# Designing a minibinder for the DVL-1 DIX domain

The target is the DIX domain of human Dishevelled-1 (DVL-1), a protein of the Wnt signaling pathway. The binding site spans several strands and their loops, where hydrophobic patches lie among charged side chains.

Target sequence: MAETKIIYHMDEEETPYLVKLPVAPERVTLADFKNVLSNRPVHAYKFFFKSMDQDFGVVKEEIFDDNAKLPCFNGRVVSWLVLAE

Starting binder, 89 residues: QNSNRRRRTRFYLPRRKHPRPLSPEEYQRHKRRLEARGLSPEDIEEVIQNVPEVKNEIPHLIPPDLESPEEKQAFKRAAEARAAEIDAQ

Co-folded model of the target and the binder:
Amino acid sequence: MAETKIIYHMDEEETPYLVKLPVAPERVTLADFKNVLSNRPVHAYKFFFKSMDQDFGVVKEEIFDDNAKLPCFNGRVVSWLVLAE
Amino acid sequence: QNSNRRRRTRFYLPRRKHPRPLSPEEYQRHKRRLEARGLSPEDIEEVIQNVPEVKNEIPHLIPPDLESPEEKQAFKRAAEARAAEIDAQ
């Protein structure tokens, strides 16, 4: 059974959260992630993801397209949810 | 061709080069919270390893108009110098 782990940091909260999605890492999208956050006002947040850039190495990538595939490392996605202004 | 990709998404460098280690008190606080959420010991360790990487960063936006290798390297050097300064505090 395919599974993707997402570790995500909320705003000012000290301890990150973990969710597990029944979606293969190569197929997991922002929409999939938002769907498991049903108790949160997801429309209030910008979503950043740990990503790899050829020139700069490890970066934070802001993703806003619900259909975009999430960057993944060893079956794991690392994210930051930041209140939009 | 790469310019289209850069214009449509925004990439940020972390401000901190080396995350600070957690104190034993911080580690136990996070562990207890994660145990209360029902996570396995292996998942708890995985989450805890990500605590210092994220919480204290204000990342640098990578300007989308950096085209040449020289411009990219100059920006990277400046960001690394600032990160080293922050780590030294």
């Amino acid at each position: 059974m395919a599974e993707t782990k997402i570790i995500y940091h909320m705003d000012e909260e000290e301890t990150p959260y973990l969710v597990k999605l029944p979606v293969a890492p190569e197929r997991v999208t922002l929409a999939d992630f938002k769907n498991v956050l049903s108790n949160r006002p997801v429309h209030a947040y910008k979503f950043f993801f740990k990503s790899m850039d050829q020139d700069f190495g490890v970066v934070k990538e802001e993703i806003f397209d619900d259909n975009a595939k999430l960057p993944c490392f060893n079956g794991r996605v690392v994210s930051w949810l930041v209140l939009a202004e | 061709q790469n310019s289209n990709r850069r214009r449509r998404t925004r990439f940020y460098l972390p401000r901190r080069k080396h995350p600070r280690p957690l104190s034993p008190e911080e580690y136990q606080r996070h562990k207890r919270r994660l145990e209360a959420r029902g996570l396995s010991p292996e998942d708890i360790e995985e989450v805890i390893q990500n605590v210092p990487e994220v919480k204290n960063e204000i990342p640098h936006l990578i300007p989308p108009d950096l085209e040449s290798p020289e411009e990219k390297q100059a920006f990277k050097r400046a960001a690394e110098a600032r990160a080293a300064e922050i780590d030294a505090q």

All structures and binding outcomes described here come from computation rather than measurement. Each mutant is compared with the parent sequence, the best design up to that point, and mutated positions always belong to the binder.

## The first two helices and the pairing strand

What happens with R to Q at position 37, L to I at 39, V to E at 54 and K to E at 55? In the first helix, R37 hydrogen-bonds to the backbone of target T15 and P16 and rests on Y17, while nearby binder L39 touches target L18. In the second helix, V54 meets target H9 and W80, and binder K55 meets target E13 and E14.

Predicted affinity falls sharply, and the parent sequence stays. Q37 and I39 keep most of the old contacts, but neither glutamate holds on to the target. Acidic target E13 and E14 may repel binder E55, though its effect is not isolated.

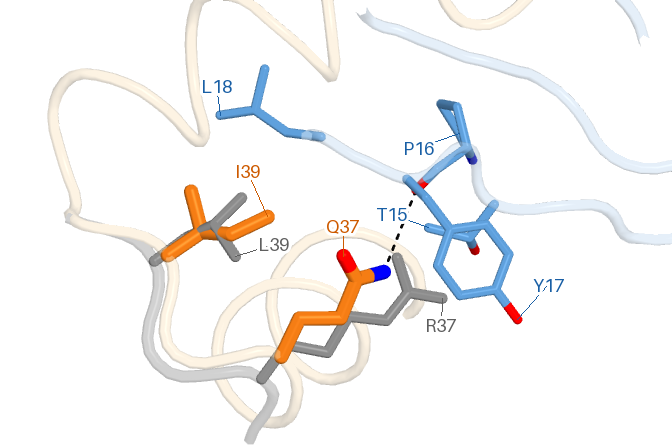
R to Q at position 37 and L to I at 39 beside target T15, P16, Y17 and L18, with old side chains gray, new ones orange and target residues blue. Throughout, dashed lines are the polar contacts of just the one model drawn; the discussion ignores those that don't recur across predictions.

What about R to S at position 37 alone, replacing the arginine that reaches target T15, P16 and Y17?

This is predicted to improve binding, and the mutant becomes the parent sequence. S37 has no lasting target contact. Binder R33 now leans on target Y17, giving up its polar bonds to E14 and T15, and binder R8 meets target F64. These shifts do not clearly explain the gain.

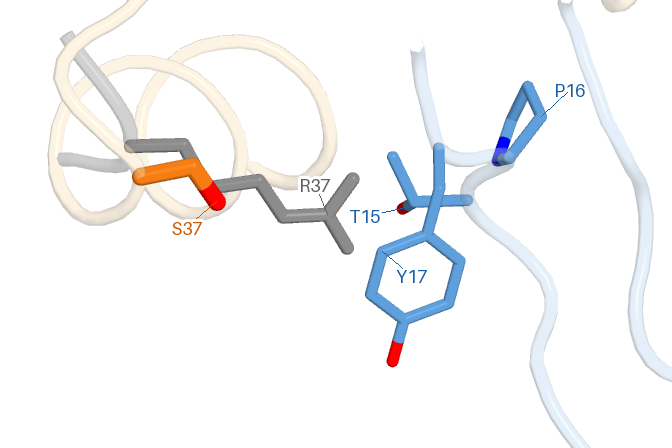
R to S at position 37, with target T15, P16 and Y17.

How does the binder fare with F to I at position 11, P to I at 14, S back to R at 37 and P to Q at 69? F11, in the first strand, touches target F48 and pairs with the backbone of K60. The other three lack stable target contacts.

Predicted affinity rises, and all four mutations are carried forward. I11 preserves the strand's contacts, R37 regains its old ones, I14 stays off the target, and Q69 grazes target D55. Isoleucine generally suits a strand better than proline, so the fold may benefit, but no single mutation can take the credit.

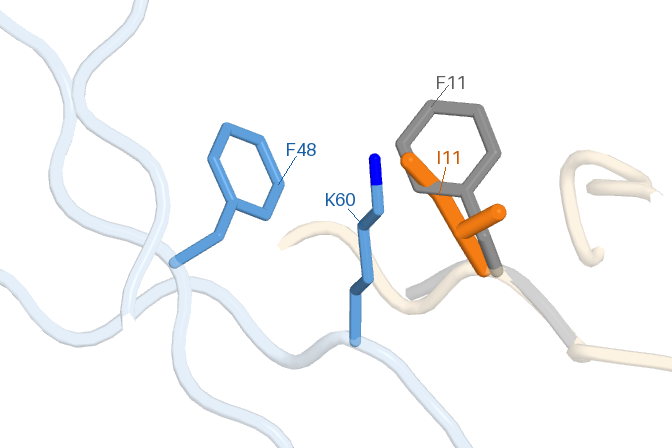
F to I at position 11, with target F48 and K60.

## The arginine-rich loop and the helical contacts

What follows from R to I at position 6, R to L at 33, L to S at 34 and E to W at 57? Binder R6, R33 and E57 form salt bridges with target E62, E14 and K50 respectively, and binder L34 lies against target T15.

The combination is predicted to impair binding and is dropped. I6, L33 and W57 touch target F64, T15 and V58 respectively, while S34 hardly reaches the target. Losing the salt bridges is a plausible cause.

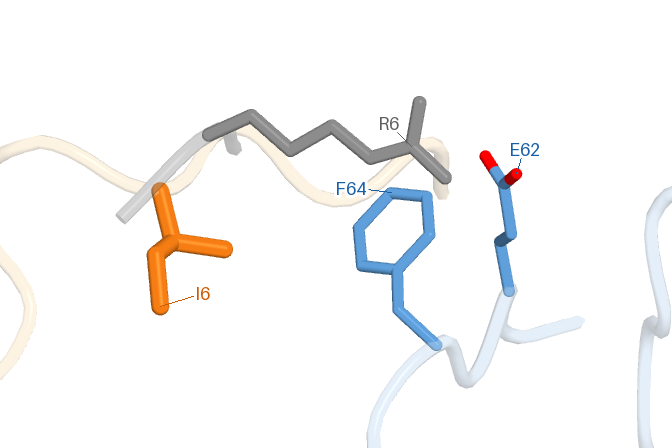
R to I at position 6, with target E62 and F64.

What is the effect of R to K at position 7, T to L at 9, V to E at 54 and K to L at 76? In the binder's opening loop, R7 brushes target F64, and T9 contacts target F48 and E62. V54 sits on target H9 and W80, and third-helix K76 contacts target D55 and F56.

Together they are predicted to be harmless but bring no gain, so the parent sequence stays. L9 keeps the backbone bonds to target E62, and L76 still covers target F56. This time E54 stays in contact and hydrogen-bonds to target W80, suggesting that glutamate can fit here in some settings.

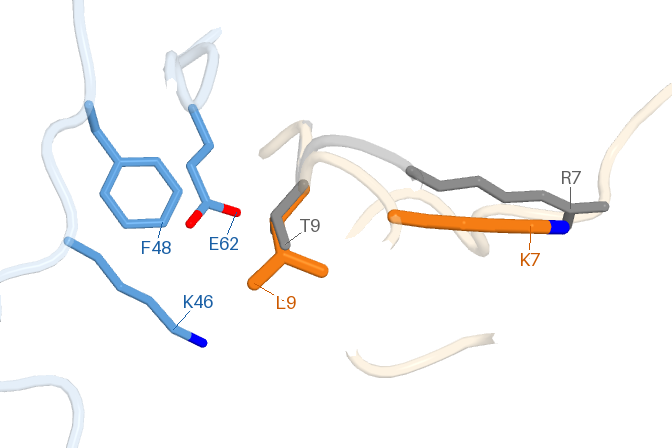
T to L at position 9 and R to K at 7, with target K46, F48 and E62.

And R to L at position 6, L to I at 66, Q to Y at 69 and K to Y at 76? R6 engages target E62 and F64, while the other three lie around target D55 and F56.

This mutant scores below the parent sequence and is set aside. I66 and Y76 retain the old contacts, but L6 and Y69 have no stable partners. Losing R6 may contribute, although the previous mutant sheds its contacts at no apparent cost.

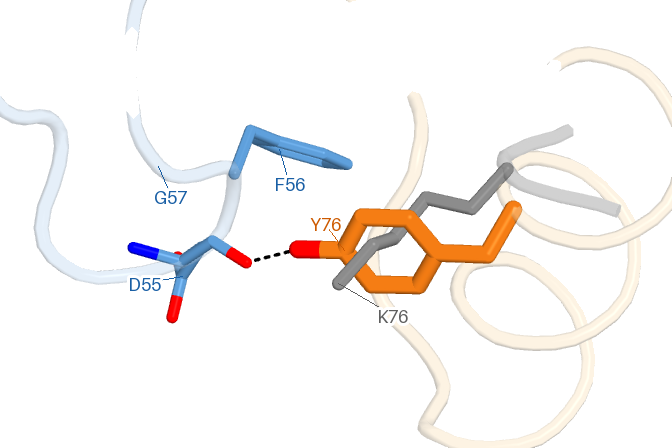
K to Y at position 76, with target D55, F56 and G57.

## The second helix

Does N to T at position 50 make a difference? The asparagine rests on target I7 and hydrogen-bonds to H9.

Predicted affinity holds about level, and the mutation is not kept. Threonine makes both contacts too, so either small polar side chain seems to serve.

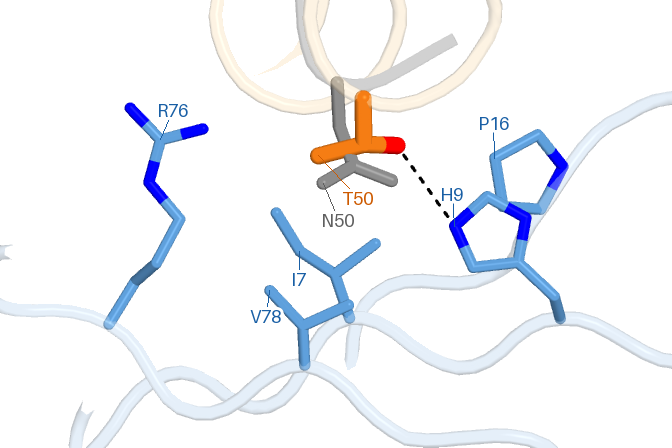
N to T at position 50, with target I7, H9, P16, R76 and V78.

What does P to Y at position 52 do, where the proline has no lasting contact with the target?

It is predicted to boost binding slightly and joins the parent sequence. Tyrosine also stays off the target. Binder V47 gains contact with target I7, while binder L39 and V54 lose target L18 and W80 respectively. Any benefit is probably indirect, perhaps because removing a proline relaxes the helix.

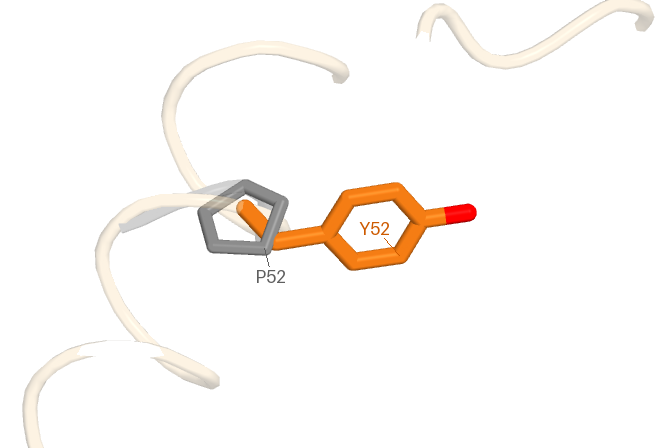
P to Y at position 52, with no target residue near enough to be drawn.

## The strand edge

What comes of T to E at position 9, I to Y at 11, R to Q at 37 and R to L at 82? T9 and I11 pair with the backbone of target E62 and K60, and the threonine side chain also bonds to E62. R37 contacts target T15, P16 and Y17, while binder R82 has no regular target partner.

The mutant scores about level with the parent sequence, which stays. Backbone pairing survives, Y11 reaches target F48, Q37 bonds to the backbone of target P16 and L18, and binder L82 remains unengaged. E9 sits near the like charge of target E62, possibly offset by its new salt bridge to target K46.

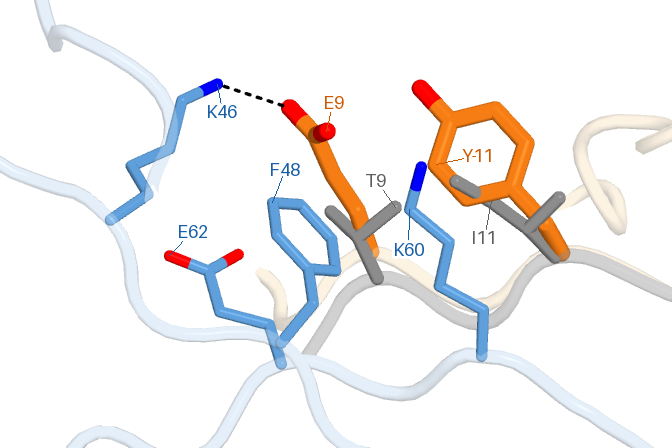
T to E at position 9 and I to Y at 11, with target K46, F48, K60 and E62.

How does I to Y at position 11 behave alone, replacing the isoleucine that lies along target K60?

Predicted affinity is essentially unchanged, so isoleucine stays. Tyrosine keeps the backbone bond and adds contact with target F48. The extra bulk apparently offers little once the strands are paired.

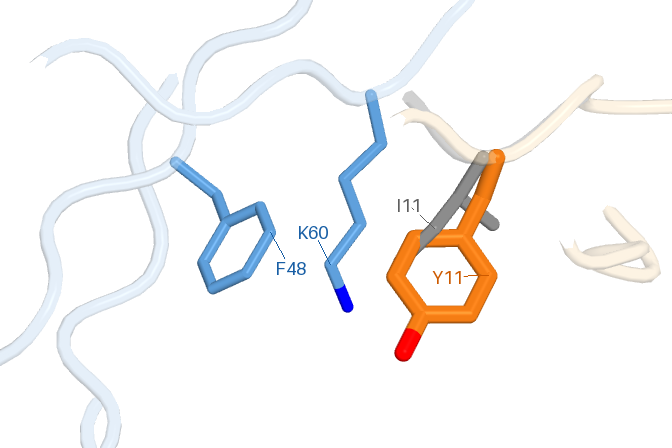
I to Y at position 11, with target F48 and K60.

And T to E at position 9 alone, where threonine touches target F48 and bonds to E62?

This is predicted to be harmful and is rejected. E9 touches target E62 and F64, but the hydrogen bonds are gone and no bridge to target K46 forms. Uncompensated repulsion from E62 may disturb the pairing, which would fit with glutamate being tolerated when that bridge is present.

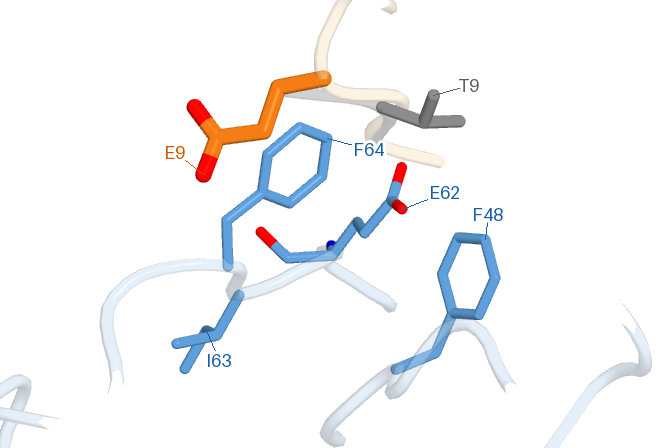
T to E at position 9, with target F48, E62, I63 and F64.

## The first helix and the target's acidic patches

What changes with R to K at position 33? The arginine forms a salt bridge with target E14 and a hydrogen bond with T15.

Predicted affinity barely moves, and the parent sequence is retained. Lysine keeps the bridge and still touches T15, so the lost hydrogen bond appears dispensable.

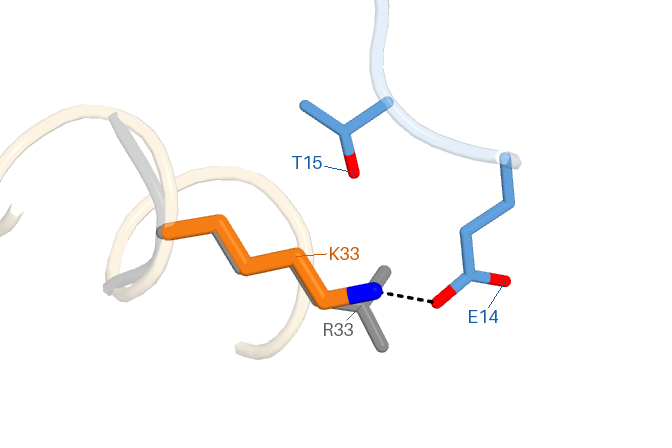
R to K at position 33, with target E14 and T15.

What results from R to Y at position 6, R to H at 8, L to E at 13 and H to K at 30? R6 and R8 form salt bridges with target E62 and E61. L13 lies along target V58 to K60, and H30 contacts target E14 and T15.

The set is predicted to diminish binding and is discarded. Binder E13 and K30 gain bridges to target K60 and E14, but Y6 loses hold of the target and H8 touches it without a bridge. Removing positive charge opposite target E61 and E62 may outweigh the gains, though the mutations are not tested separately.

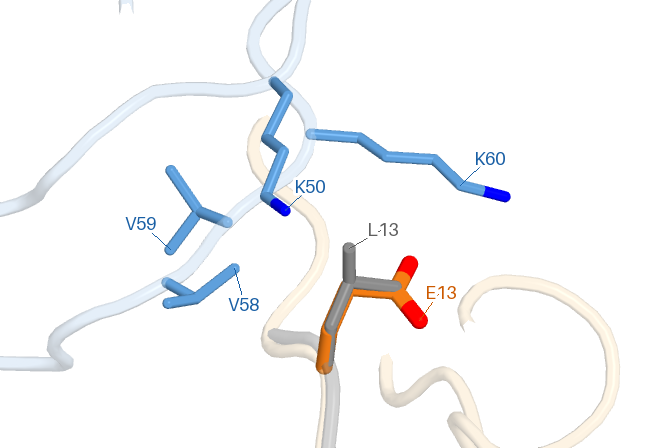
L to E at position 13, with target K50, V58, V59 and K60.

How about R to L at position 37, where arginine bonds to the backbone of target T15 and P16 and rests on Y17?

The swap is predicted to be roughly neutral and is not adopted. Leucine keeps only the Y17 contact. Together with the serine result, this suggests that arginine's hydrogen bonds here are optional.

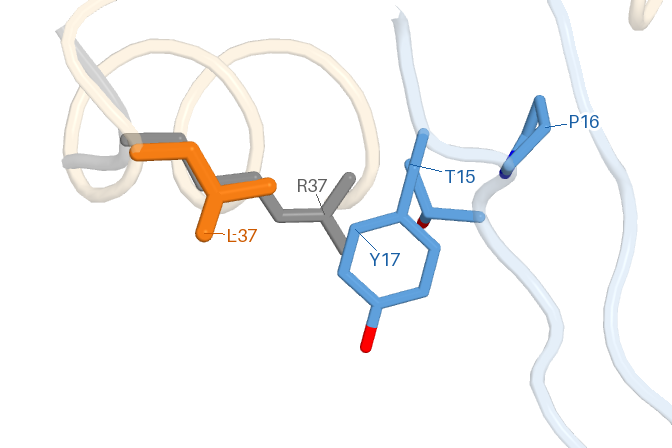
R to L at position 37, with target T15, P16 and Y17.

## The whole interface

The best design carries F to I at position 11, P to I at 14, P to Y at 52 and P to Q at 69. It scores far above the start, and its interface is modelled with confidence.

Final sequence: QNSNRRRRTRIYLIRRKHPRPLSPEEYQRHKRRLEARGLSPEDIEEVIQNVYEVKNEIPHLIPPDLESQEEKQAFKRAAEARAAEIDAQ

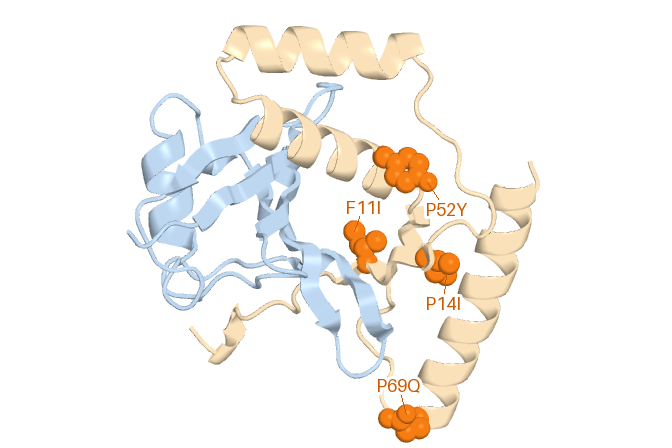
The final complex, with the target pale blue, the binder pale orange and side chains that differ from the start as orange spheres.

The predictions favor a binder whose positions 9, 11 and 13 pair with the backbone of target E62, K60 and V58. Threonine suits position 9, isoleucine or tyrosine 11, and leucine 13, with arginines at 6 and 8 facing target E62 and E61.

In the favored model, binder Y12, I62, L66 and F75 surround target F56, and binder V47 and V51 cover the hydrophobic patch around target P16. Basic residues at 29 and 33 meet target E14, acidic ones at 43 and 46 meet target K5, K20 and R76, and a small polar residue at 50 bonds to target H9. Several of these positions are never varied, whereas 37 accepts quite different side chains.

Replacing prolines in strands and helices accompanies predicted gains, even away from the target. The predictions argue against an uncompensated glutamate at position 9 and, less certainly, against an acid at 55 or stripping positive charge from the loop at 6 and 8.